# Changing an antibody Fv against a general stress protein

The starting design is an antibody Fv modelled against a general stress protein with an FMN-binding split barrel domain.

Target: MHLKEKIATIIQGQRTGVLSTVRNDKPHSAFMMFFHEDFVLYVATDRNSKKITDIKKNSNVHVLLGREGKKLDEDYIEVEGIASIEEDQTLKNKFWTNSLKRWLLGAEDPNYVLIKINPDTIYYIDSAGTTEPEFLRL

Starting design: VH: EVKLVESEGGLVQPGSSMKFSCTASGFTFSNYMMAWVRQVPGKGLEWVANITAVAGLTDYLDSLKSRFIISRDNAKNILYLQMSSLKSEDTATYYCARLGFPEDSEYWGQGTTLTVSS VL: DIVMTQSQKFMSTSVGDRVSVTCKASQNIDSNLAWYQQKPGQSPKALIYSASLRESGVPDRFTGSGSGTDFTLTINNVQSEDLAYFCQQSHTTPFTFGGGTKLEIK

The predicted pose of the binder on its target:
């Protein structure tokens, strides 16, 4: 399978992953629900979240996606990218899911925003633990 | 330290009104969705209402929305539940809750007991 | 309204055991399920959200699994303070709870 196809398989659908941001010159990580269009990643969140504050000060982010369980034999990706805040209502409606109802009233909730992550580099890490990960530069 | 402290409960007669308050400290109250949940003796937990951080939008258990009003005072860090036309089935322990986002844990107060009895 | 059923109201166990608490939804709720723990005289404490994700500070001996209608909370190394567990769906309002499962520790 070609590299782009392997990466696309990992990012398909709605997936839980780790978003890392810079906060006071230190990394801070949280589990987030990820959506996508092509290789652009989106995270649904509350405008008051600490991740939004982090991104406003430093837009550099890292994403870990694919290895959600305890199995060490699962492939995963690392994404280096630039984050921005996306408030387009059409995209917010597209990505709305009832999994967000725990924290947001609905797709029209004024607290609901998207973090848009434009990837610079995507690394593919297979479960065999190769010394040189494959990567896609965008 | 996150703290949520509900006001003192009580014994009231059917048809009465009562207002609970929940005083919040240790976090930026105005940033969080807040909720009331009640624990009915013998019947368990029941979601009552939510109120959003911005705009104060509300959602209620349908059977309660004609009698219960959730509100908040962000300047004083207080969440309220106004209850009217109380019935014996409203007898419960009422919990104030801060609904978290994945970065912040969900927290519940210690609860306050309402008894509606003649 | 979505009915959440915890078919076992009581389960006997011993310290150090592994137990599984089950919860069934009356319709598909995807993974929109939370688990709560309640100790005697205390308010409920959130353990798991989105069926399988632990709240911050929750030990890894608590593991959530399942999707759709059938969900399980697995508790490894049961401790003397583990008492009652409730599920809650957040797929559709009203956010309904299961009736609870109480562990009886020997």
């Amino acid at each position: 399978m070609h590299l782009k196809e392997k990466i696309a398989t990992i990012i398909q659908g709605q997936r839980t992953g780790v978003l890392s941001t810079v906060r006071n010159d230190k990394p801070h990580s949280a589990f987030m629900m990820f959506f996508h269009e092509d290789f652009v990643l989106y995270v649904a969140t509350d405008r008051n979240s600490k991740k939004i504050t982090d991104i406003k000060k430093n837009s550099n982010v890292h994403v870990l996606l694919g290895r959600e369980g305890k199995k060490l034999d699962e492939d995963y990706i690392e994404v280096e990218g630039i984050a921005s805040i996306e408030e387009d209502q059409t995209l917010k409606n597209k990505f709305w899911t009832n999994s967000l109802k725990r924290w947001l009233l609905g797709a029209e909730d004024p607290n609901y925003v998207l973090i848009k992550i434009n990837p610079d580099t995507i690394y593919y890490i297979d479960s065999a633990g190769t010394t040189e990960p494959e990567f896609l530069r965008l | 330290e996150v703290k949520l402290v509900e006001s003192e409960g009580g014994l009231v007669q059917p048809g009465s009104s009562m207002k609970f308050s929940c005083t919040a400290s240790g976090f930026t109250f105005s940033n969080y969705m807040m909720a009331w949940v009640r624990q009915v003796p013998g019947k368990g937990l029941e979601w009552v209402a939510n109120i959003t951080a911005v705009a104060g939008l509300t959602d209620y258990l349908d059977s309660l929305k004609s009698r219960f009003i959730i509100s908040r005072d962000n300047a004083k860090n207080i969440l309220y539940l106004q209850m009217s036309s109380l019935k014996s089935e409203d007898t419960a322990t009422y919990y104030c809750a801060r609904l978290g986002f994945p970065e912040d844990s969900e927290y519940w107060g210690q609860g306050t007991t309402l008894t509606v009895s003649s | 309204d979505i009915v959440m059923t915890q078919s076992q109201k009581f389960m006997s166990t011993s310290v150090g055991d592994r137990v599984s608490v089950t919860c069934k939804a009356s319709q598909n709720i995807d993974s929109n399920l939370a688990w709560y723990q309640q100790k005697p005289g205390q308010s409920p404490k959130a353990l798991i959200y989105s069926a399988s994700l632990r709240e911050s500070g929750v030990p890894d001996r608590f593991t959530g699994s399942g999707s759709g209608t059938d969900f399980t909370l697995t508790i490894n190394n049961v401790q003397s303070e583990d008492l009652a567990y409730f599920c809650q769906q957040s797929h559709t309002t009203p956010f309904t709870f299961g009736g609870g499962t109480k562990l009886e520790i020997k």

All structures and outcomes here are computed predictions, not measurements. H: and L: mark the binder's heavy and light chains, and unprefixed residues are the target's. Numbering is sequential along each chain.

CDR-H3 lies against Trp103 and forms salt bridges to Lys50 and Arg102. CDR-H2 covers the target loop from Leu105 to Asn111, while CDR-L3 meets the helix from Asn98 to Lys101. Each design is made from, and compared with, the best so far: the incumbent.

## L: serine 90 to aspartate

This change is predicted to reduce affinity sharply. In CDR-L3, L:Ser90 rests against Arg102. Aspartate might seem a natural partner for arginine, but the complex can no longer be placed reliably. Burying the charge may cost more than pairing it returns.

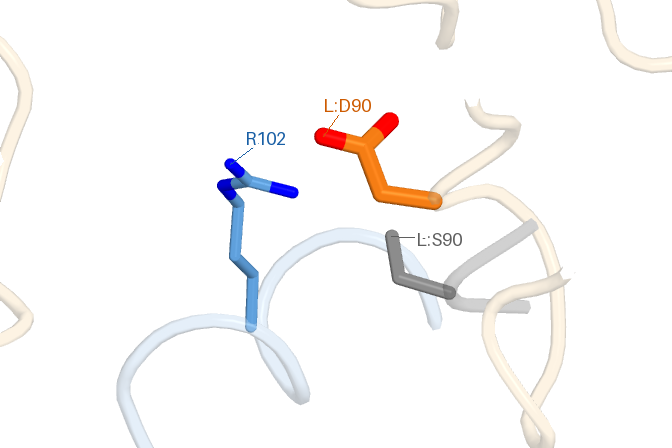
L: serine 90 to aspartate beside Arg102, with the old side chain gray, the new one orange and the target blue. The close-ups each come from a single predicted structure, whose polar contacts are dashed; some don't hold up in repeat predictions, and the text doesn't count them.

## H: asparagine 31 to histidine, H: threonine 52 to serine

Introducing these changes is expected to raise binding, and the design becomes the incumbent. H:His31 in CDR-H1 keeps the contact with Asn48, H:Ser52 in CDR-H2 keeps Leu105, and H:Val54 loosens from Asn111. These contacts do not explain the gain.

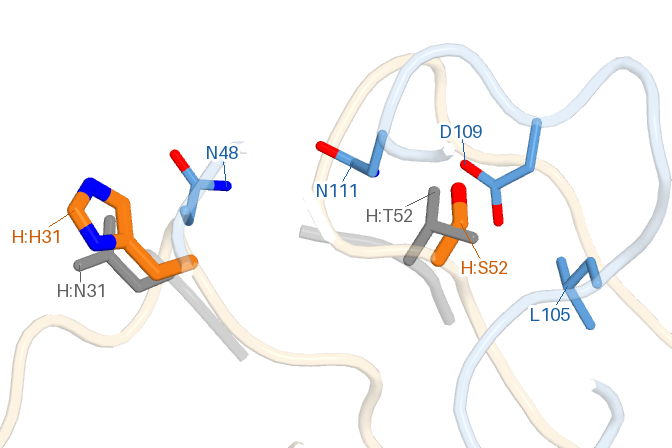
H: asparagine 31 to histidine and H: threonine 52 to serine, with Asn48, Leu105, Asp109 and Asn111.

## H: aspartate 104 to glycine, L: leucine 53 to isoleucine

This design shows much poorer predicted binding. Either side chain at L:53, in CDR-L2, meets Phe31. Glycine in CDR-H3 removes the salt bridge to Lys50 and adds flexibility, making it the likelier cause, despite new hydrogen bonds from the loop to Trp103 and Ser49.

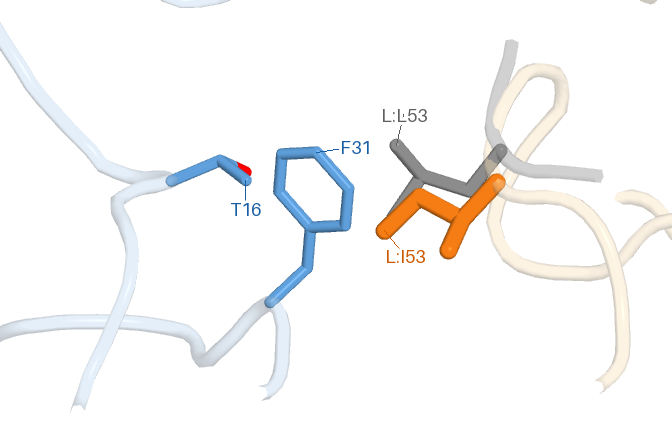
L: leucine 53 to isoleucine, with Thr16 and Phe31.

## H: asparagine 50 to aspartate, H: phenylalanine 101 to tyrosine

Computed affinity turns out far lower. H:Asn50 only grazes Leu105, while H:Phe101 lies against Asp46, Asn48 and Ser49. The variant has no dependable placement. Either the new charge near leucine or the added hydroxyl could be responsible.

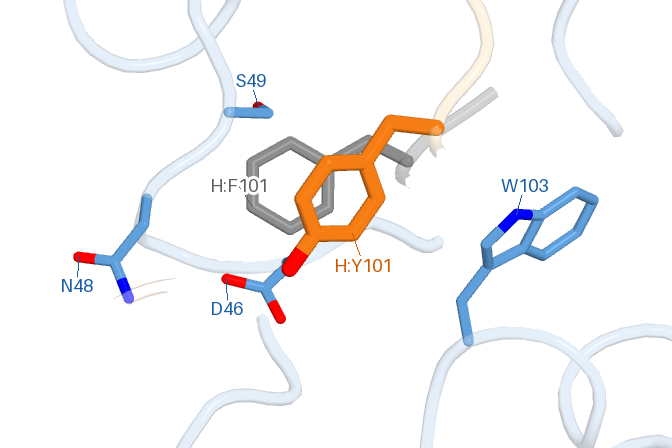
H: phenylalanine 101 to tyrosine, overlaid on the earlier pose, with Asp46, Asn48, Ser49 and Trp103.

## H: alanine 55 to serine, H: aspartate 104 to leucine

Relative to the incumbent, this pair makes a much poorer predicted binder. H:Ala55 touches Pro110 and H:Asp104 pairs with Lys50, but their replacements' contacts are uncertain. Leucine cannot form a salt bridge, which again suggests that the acid matters.

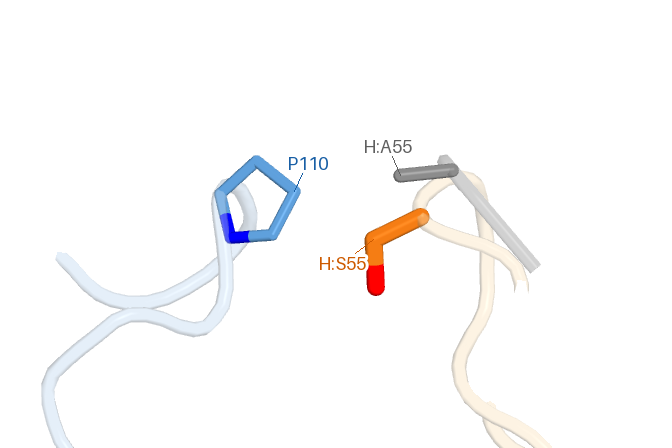
H: alanine 55 to serine, overlaid on the earlier pose, with Pro110.

## H: aspartate 104 to serine, L: leucine 53 to phenylalanine

Modelled affinity is far lower than the incumbent's. The changes remove the charge facing Lys50 and add bulk against Phe31, and no trustworthy pose emerges. Three designs lacking H:Asp104 now fare badly, though each carries a second change.

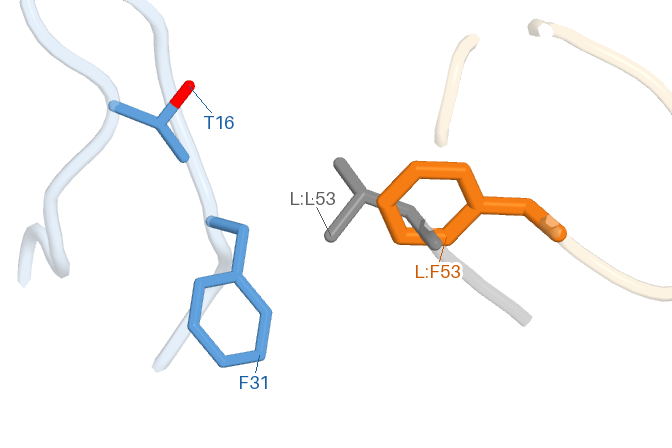
L: leucine 53 to phenylalanine, with Thr16 and Phe31.

## H: threonine 58 to valine, L: threonine 92 to valine

The pair is predicted to be about affinity-neutral, so the incumbent stays. The threonines brush Leu105 and Asn98 respectively, as do the similarly shaped valines, with L:Val92 also just reaching Lys101. Neither hydroxyl appears important.

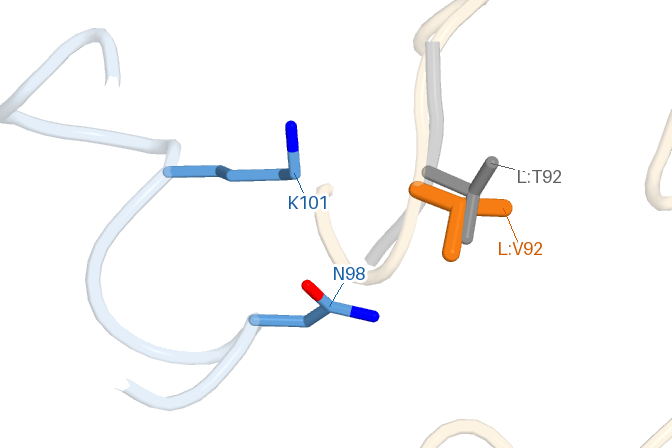
L: threonine 92 to valine, with Asn98 and Lys101.

## H: glutamate 103 to isoleucine

Introducing isoleucine is expected to lower binding greatly. H:Glu103 in CDR-H3 forms a salt bridge with Arg23 and hydrogen bonds to the backbone of Lys50 and Lys51. A hydrocarbon side chain can do neither, which probably explains why the variant finds no convincing fit.

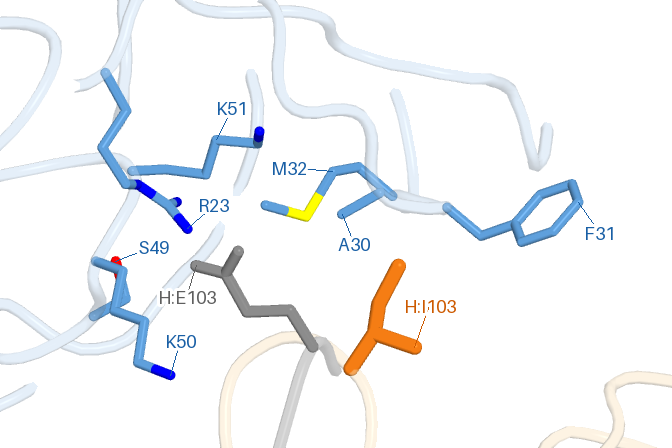
H: glutamate 103 to isoleucine, overlaid on the earlier pose, with neighbours including Arg23, Lys50 and Lys51.

## H: valine 54 to leucine, H: phenylalanine 101 to aspartate

This design shows far poorer modelled binding. H:Leu54 meets Pro110 more fully than valine does. However, the ring's packing against Asp46, Asn48 and Ser49 gives way to glancing contacts from H:Asp101 to Ser49 and Trp103. Lost surface and repulsion from Asp46 are plausible causes.

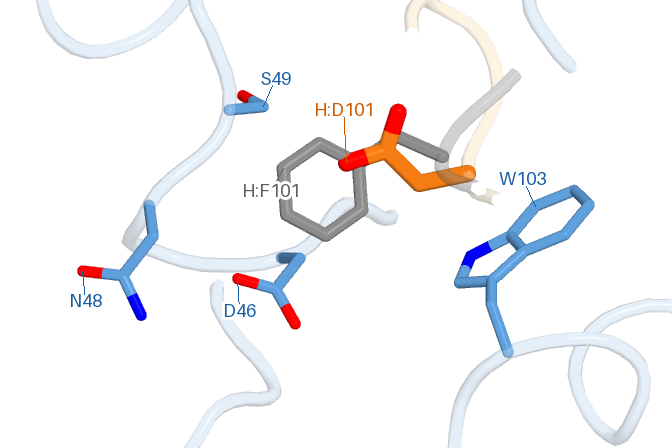
H: phenylalanine 101 to aspartate, with Asp46, Asn48, Ser49 and Trp103.

## H: leucine 99 to lysine, H: glycine 100 to alanine

Predicted affinity turns out much higher, and both CDR-H3 changes join the incumbent. Where leucine skims Arg102, H:Lys99 places a like charge nearby, which hardly explains a gain. H:Ala100 keeps the backbone hydrogen bond to Trp103 and may stiffen the loop, but neither change is tested alone. Elsewhere, H:Asp59 gains contact with Leu105, and H:Glu103 meets Ala30 while losing its bond to the Lys51 backbone.

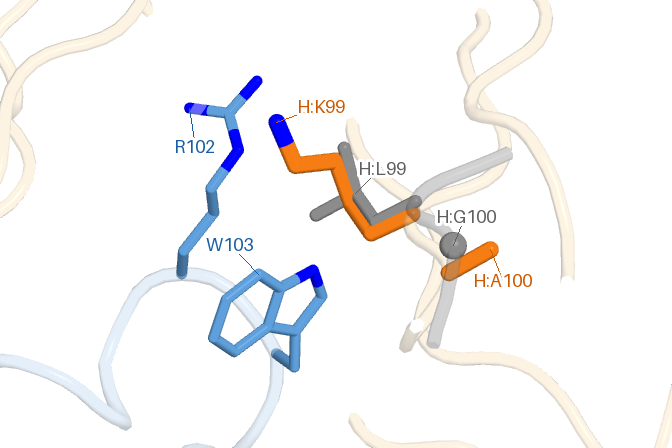
H: leucine 99 to lysine and H: glycine 100 to alanine, with Arg102 and Trp103.

## H: serine 52 to phenylalanine

This change makes the Fv a much poorer predicted binder than the incumbent. H:Ser52 now sits lightly against Leu105 and Asp109. Phenylalanine presses on both and on Pro110, but H:Ala55 loses Pro110 and H:Leu57 loses Asp109. The ring seems to displace its CDR-H2 neighbours.

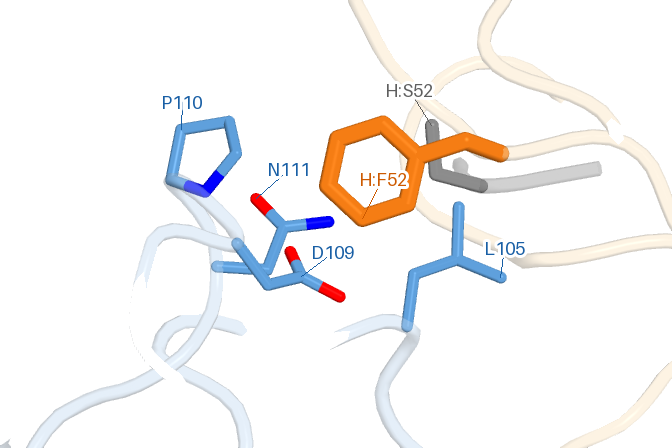
H: serine 52 to phenylalanine, with Leu105, Asp109, Pro110 and Asn111.

## H: asparagine 50 to proline, H: isoleucine 51 to valine

Against the incumbent, computed affinity is far lower. Both original residues graze Leu105. Valine does likewise and proline packs closer, but H:Ala55 loses Pro110 and H:Asp59 loses Leu105. Proline may distort the strand leading into the CDR-H2 turn.

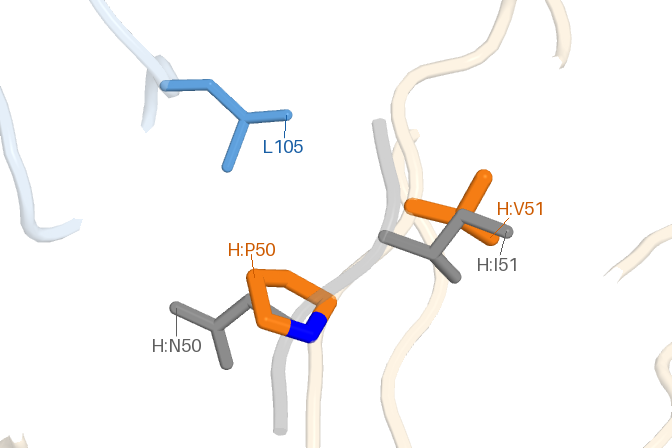
H: asparagine 50 to proline and H: isoleucine 51 to valine, with Leu105.

## L: serine 50 to tryptophan

This change is predicted to enhance affinity and is carried forward. L:Ser50 in CDR-L2 scarcely reaches Trp103. Tryptophan spreads across Met32, Met33, Ser99 and Trp103 and hydrogen bonds to the Ser99 backbone, while L:Asn32 also gains a bond to Ser99. The indole apparently fills a vacant, largely hydrophobic space.

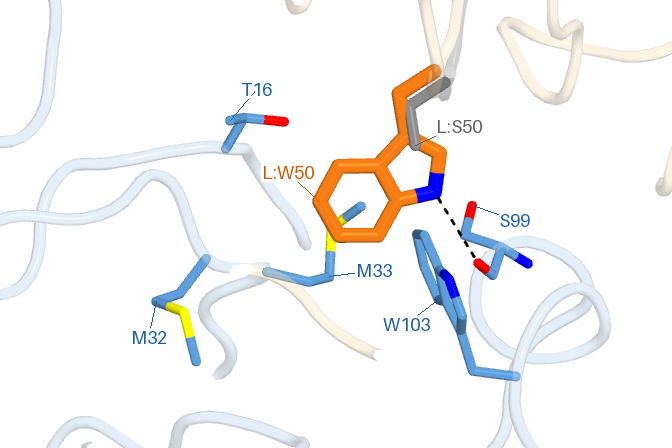
L: serine 50 to tryptophan, with Thr16, Met32, Met33, Ser99 and Trp103.

## L: phenylalanine 95 to asparagine

Introducing asparagine is expected to lower binding. L:Phe95 in CDR-L3 lies against Lys101, which the shorter amide hardly reaches, and L:His91 loses a hydrogen bond to Asn98. Salt bridges gained at Lys50 and Arg102 apparently fail to compensate.

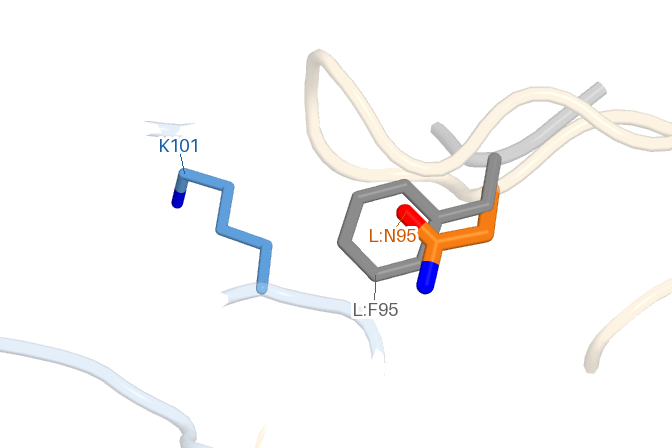
L: phenylalanine 95 to asparagine, with Lys101.

## H: histidine 31 to leucine, H: alanine 100 to lysine

This design shows much poorer predicted binding. H:Leu31 still meets Asn48 and H:Lys100 meets Trp103, but their predecessors' backbone hydrogen bonds to Asn111 and Trp103 disappear. H:Phe101 also leaves Thr45, Trp103 and Leu104, suggesting that the long lysine shifts CDR-H3.

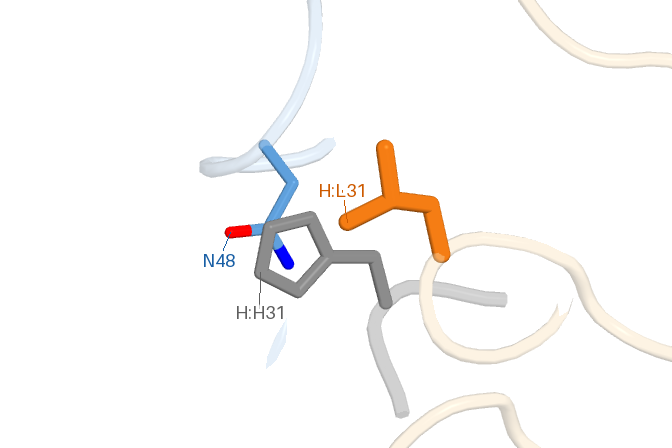
H: histidine 31 to leucine, with Asn48.

## L: alanine 34 to leucine

Modelled affinity turns out lower. In CDR-L1, leucine turns alanine's marginal contact with Arg102 into close packing. Although the heavy chain gains some contacts, H:Met33 loses Leu104, and hydrogen bonds to Asn111 and Ser99 break. The added bulk may reseat the Fv.

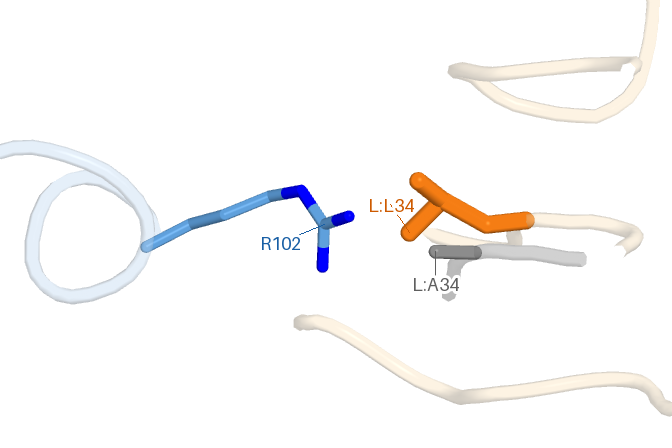
L: alanine 34 to leucine, with Arg102.

## L: serine 90 to tyrosine

This change makes a roughly equivalent predicted binder, and the incumbent stays. Tyrosine extends serine's contact with Arg102 to Ser99 and Trp103. Arg102 gains polar partners, but H:His31 loses its bond to Asn111, so gains and losses may cancel. Tolerance of this ring suggests that aspartate's problem here is charge rather than size.

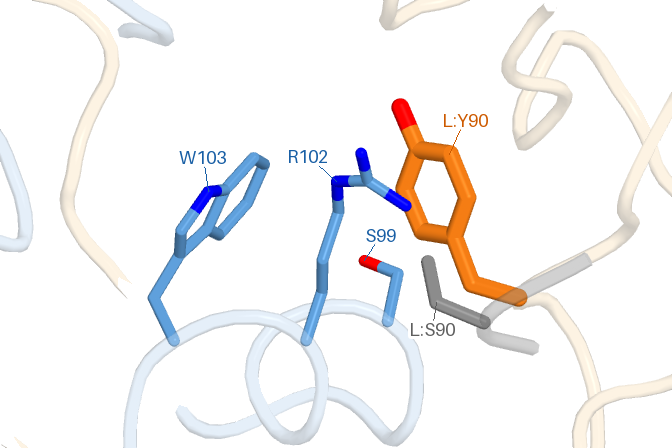
L: serine 90 to tyrosine, with Ser99, Arg102 and Trp103.

## The final design

The best design carries H:His31, H:Ser52, H:Lys99, H:Ala100 and L:Trp50. Its interface is modelled with confidence, and it is predicted to bind far better than the start.

Final design: VH: EVKLVESEGGLVQPGSSMKFSCTASGFTFSHYMMAWVRQVPGKGLEWVANISAVAGLTDYLDSLKSRFIISRDNAKNILYLQMSSLKSEDTATYYCARKAFPEDSEYWGQGTTLTVSS VL: DIVMTQSQKFMSTSVGDRVSVTCKASQNIDSNLAWYQQKPGQSPKALIYWASLRESGVPDRFTGSGSGTDFTLTINNVQSEDLAYFCQQSHTTPFTFGGGTKLEIK

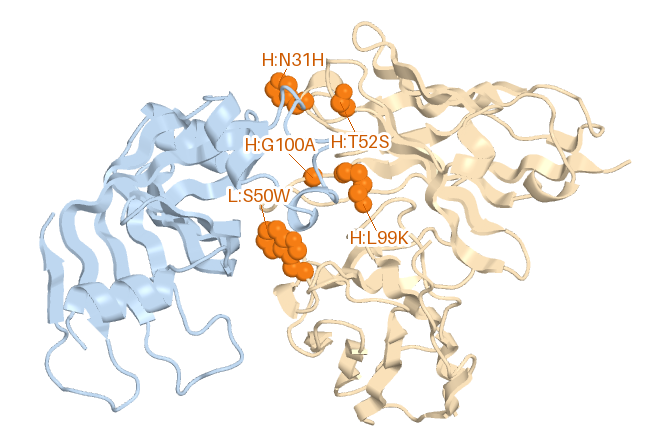
The final complex, with the target pale blue, the binder pale orange and side chains that differ from the start as orange spheres.

## What this target wants

The predictions favor an interface built around Arg102 and Trp103. H:Glu106, L:Tyr36 and L:Gln88 supply polar partners for the arginine, while H:Met33, CDR-H3, L:Tyr49 and L:Trp50 surround the tryptophan.

They favor aromatic side chains at L:50 and L:95, and glutamate at H:103 facing Arg23 and Lys51. Paired changes give less direct support for phenylalanine at H:101, lysine with alanine at H:99 and H:100, and histidine with serine at H:31 and H:52. The same holds for aspartate at H:104, although its salt bridge to Lys50 is absent from the final model.

They disfavor aspartate at L:90, bulk at H:52 or L:34, and possibly proline at H:50 or a long side chain at H:100. Extra packing appears to help where it fills free space and leaves neighbouring contacts in place.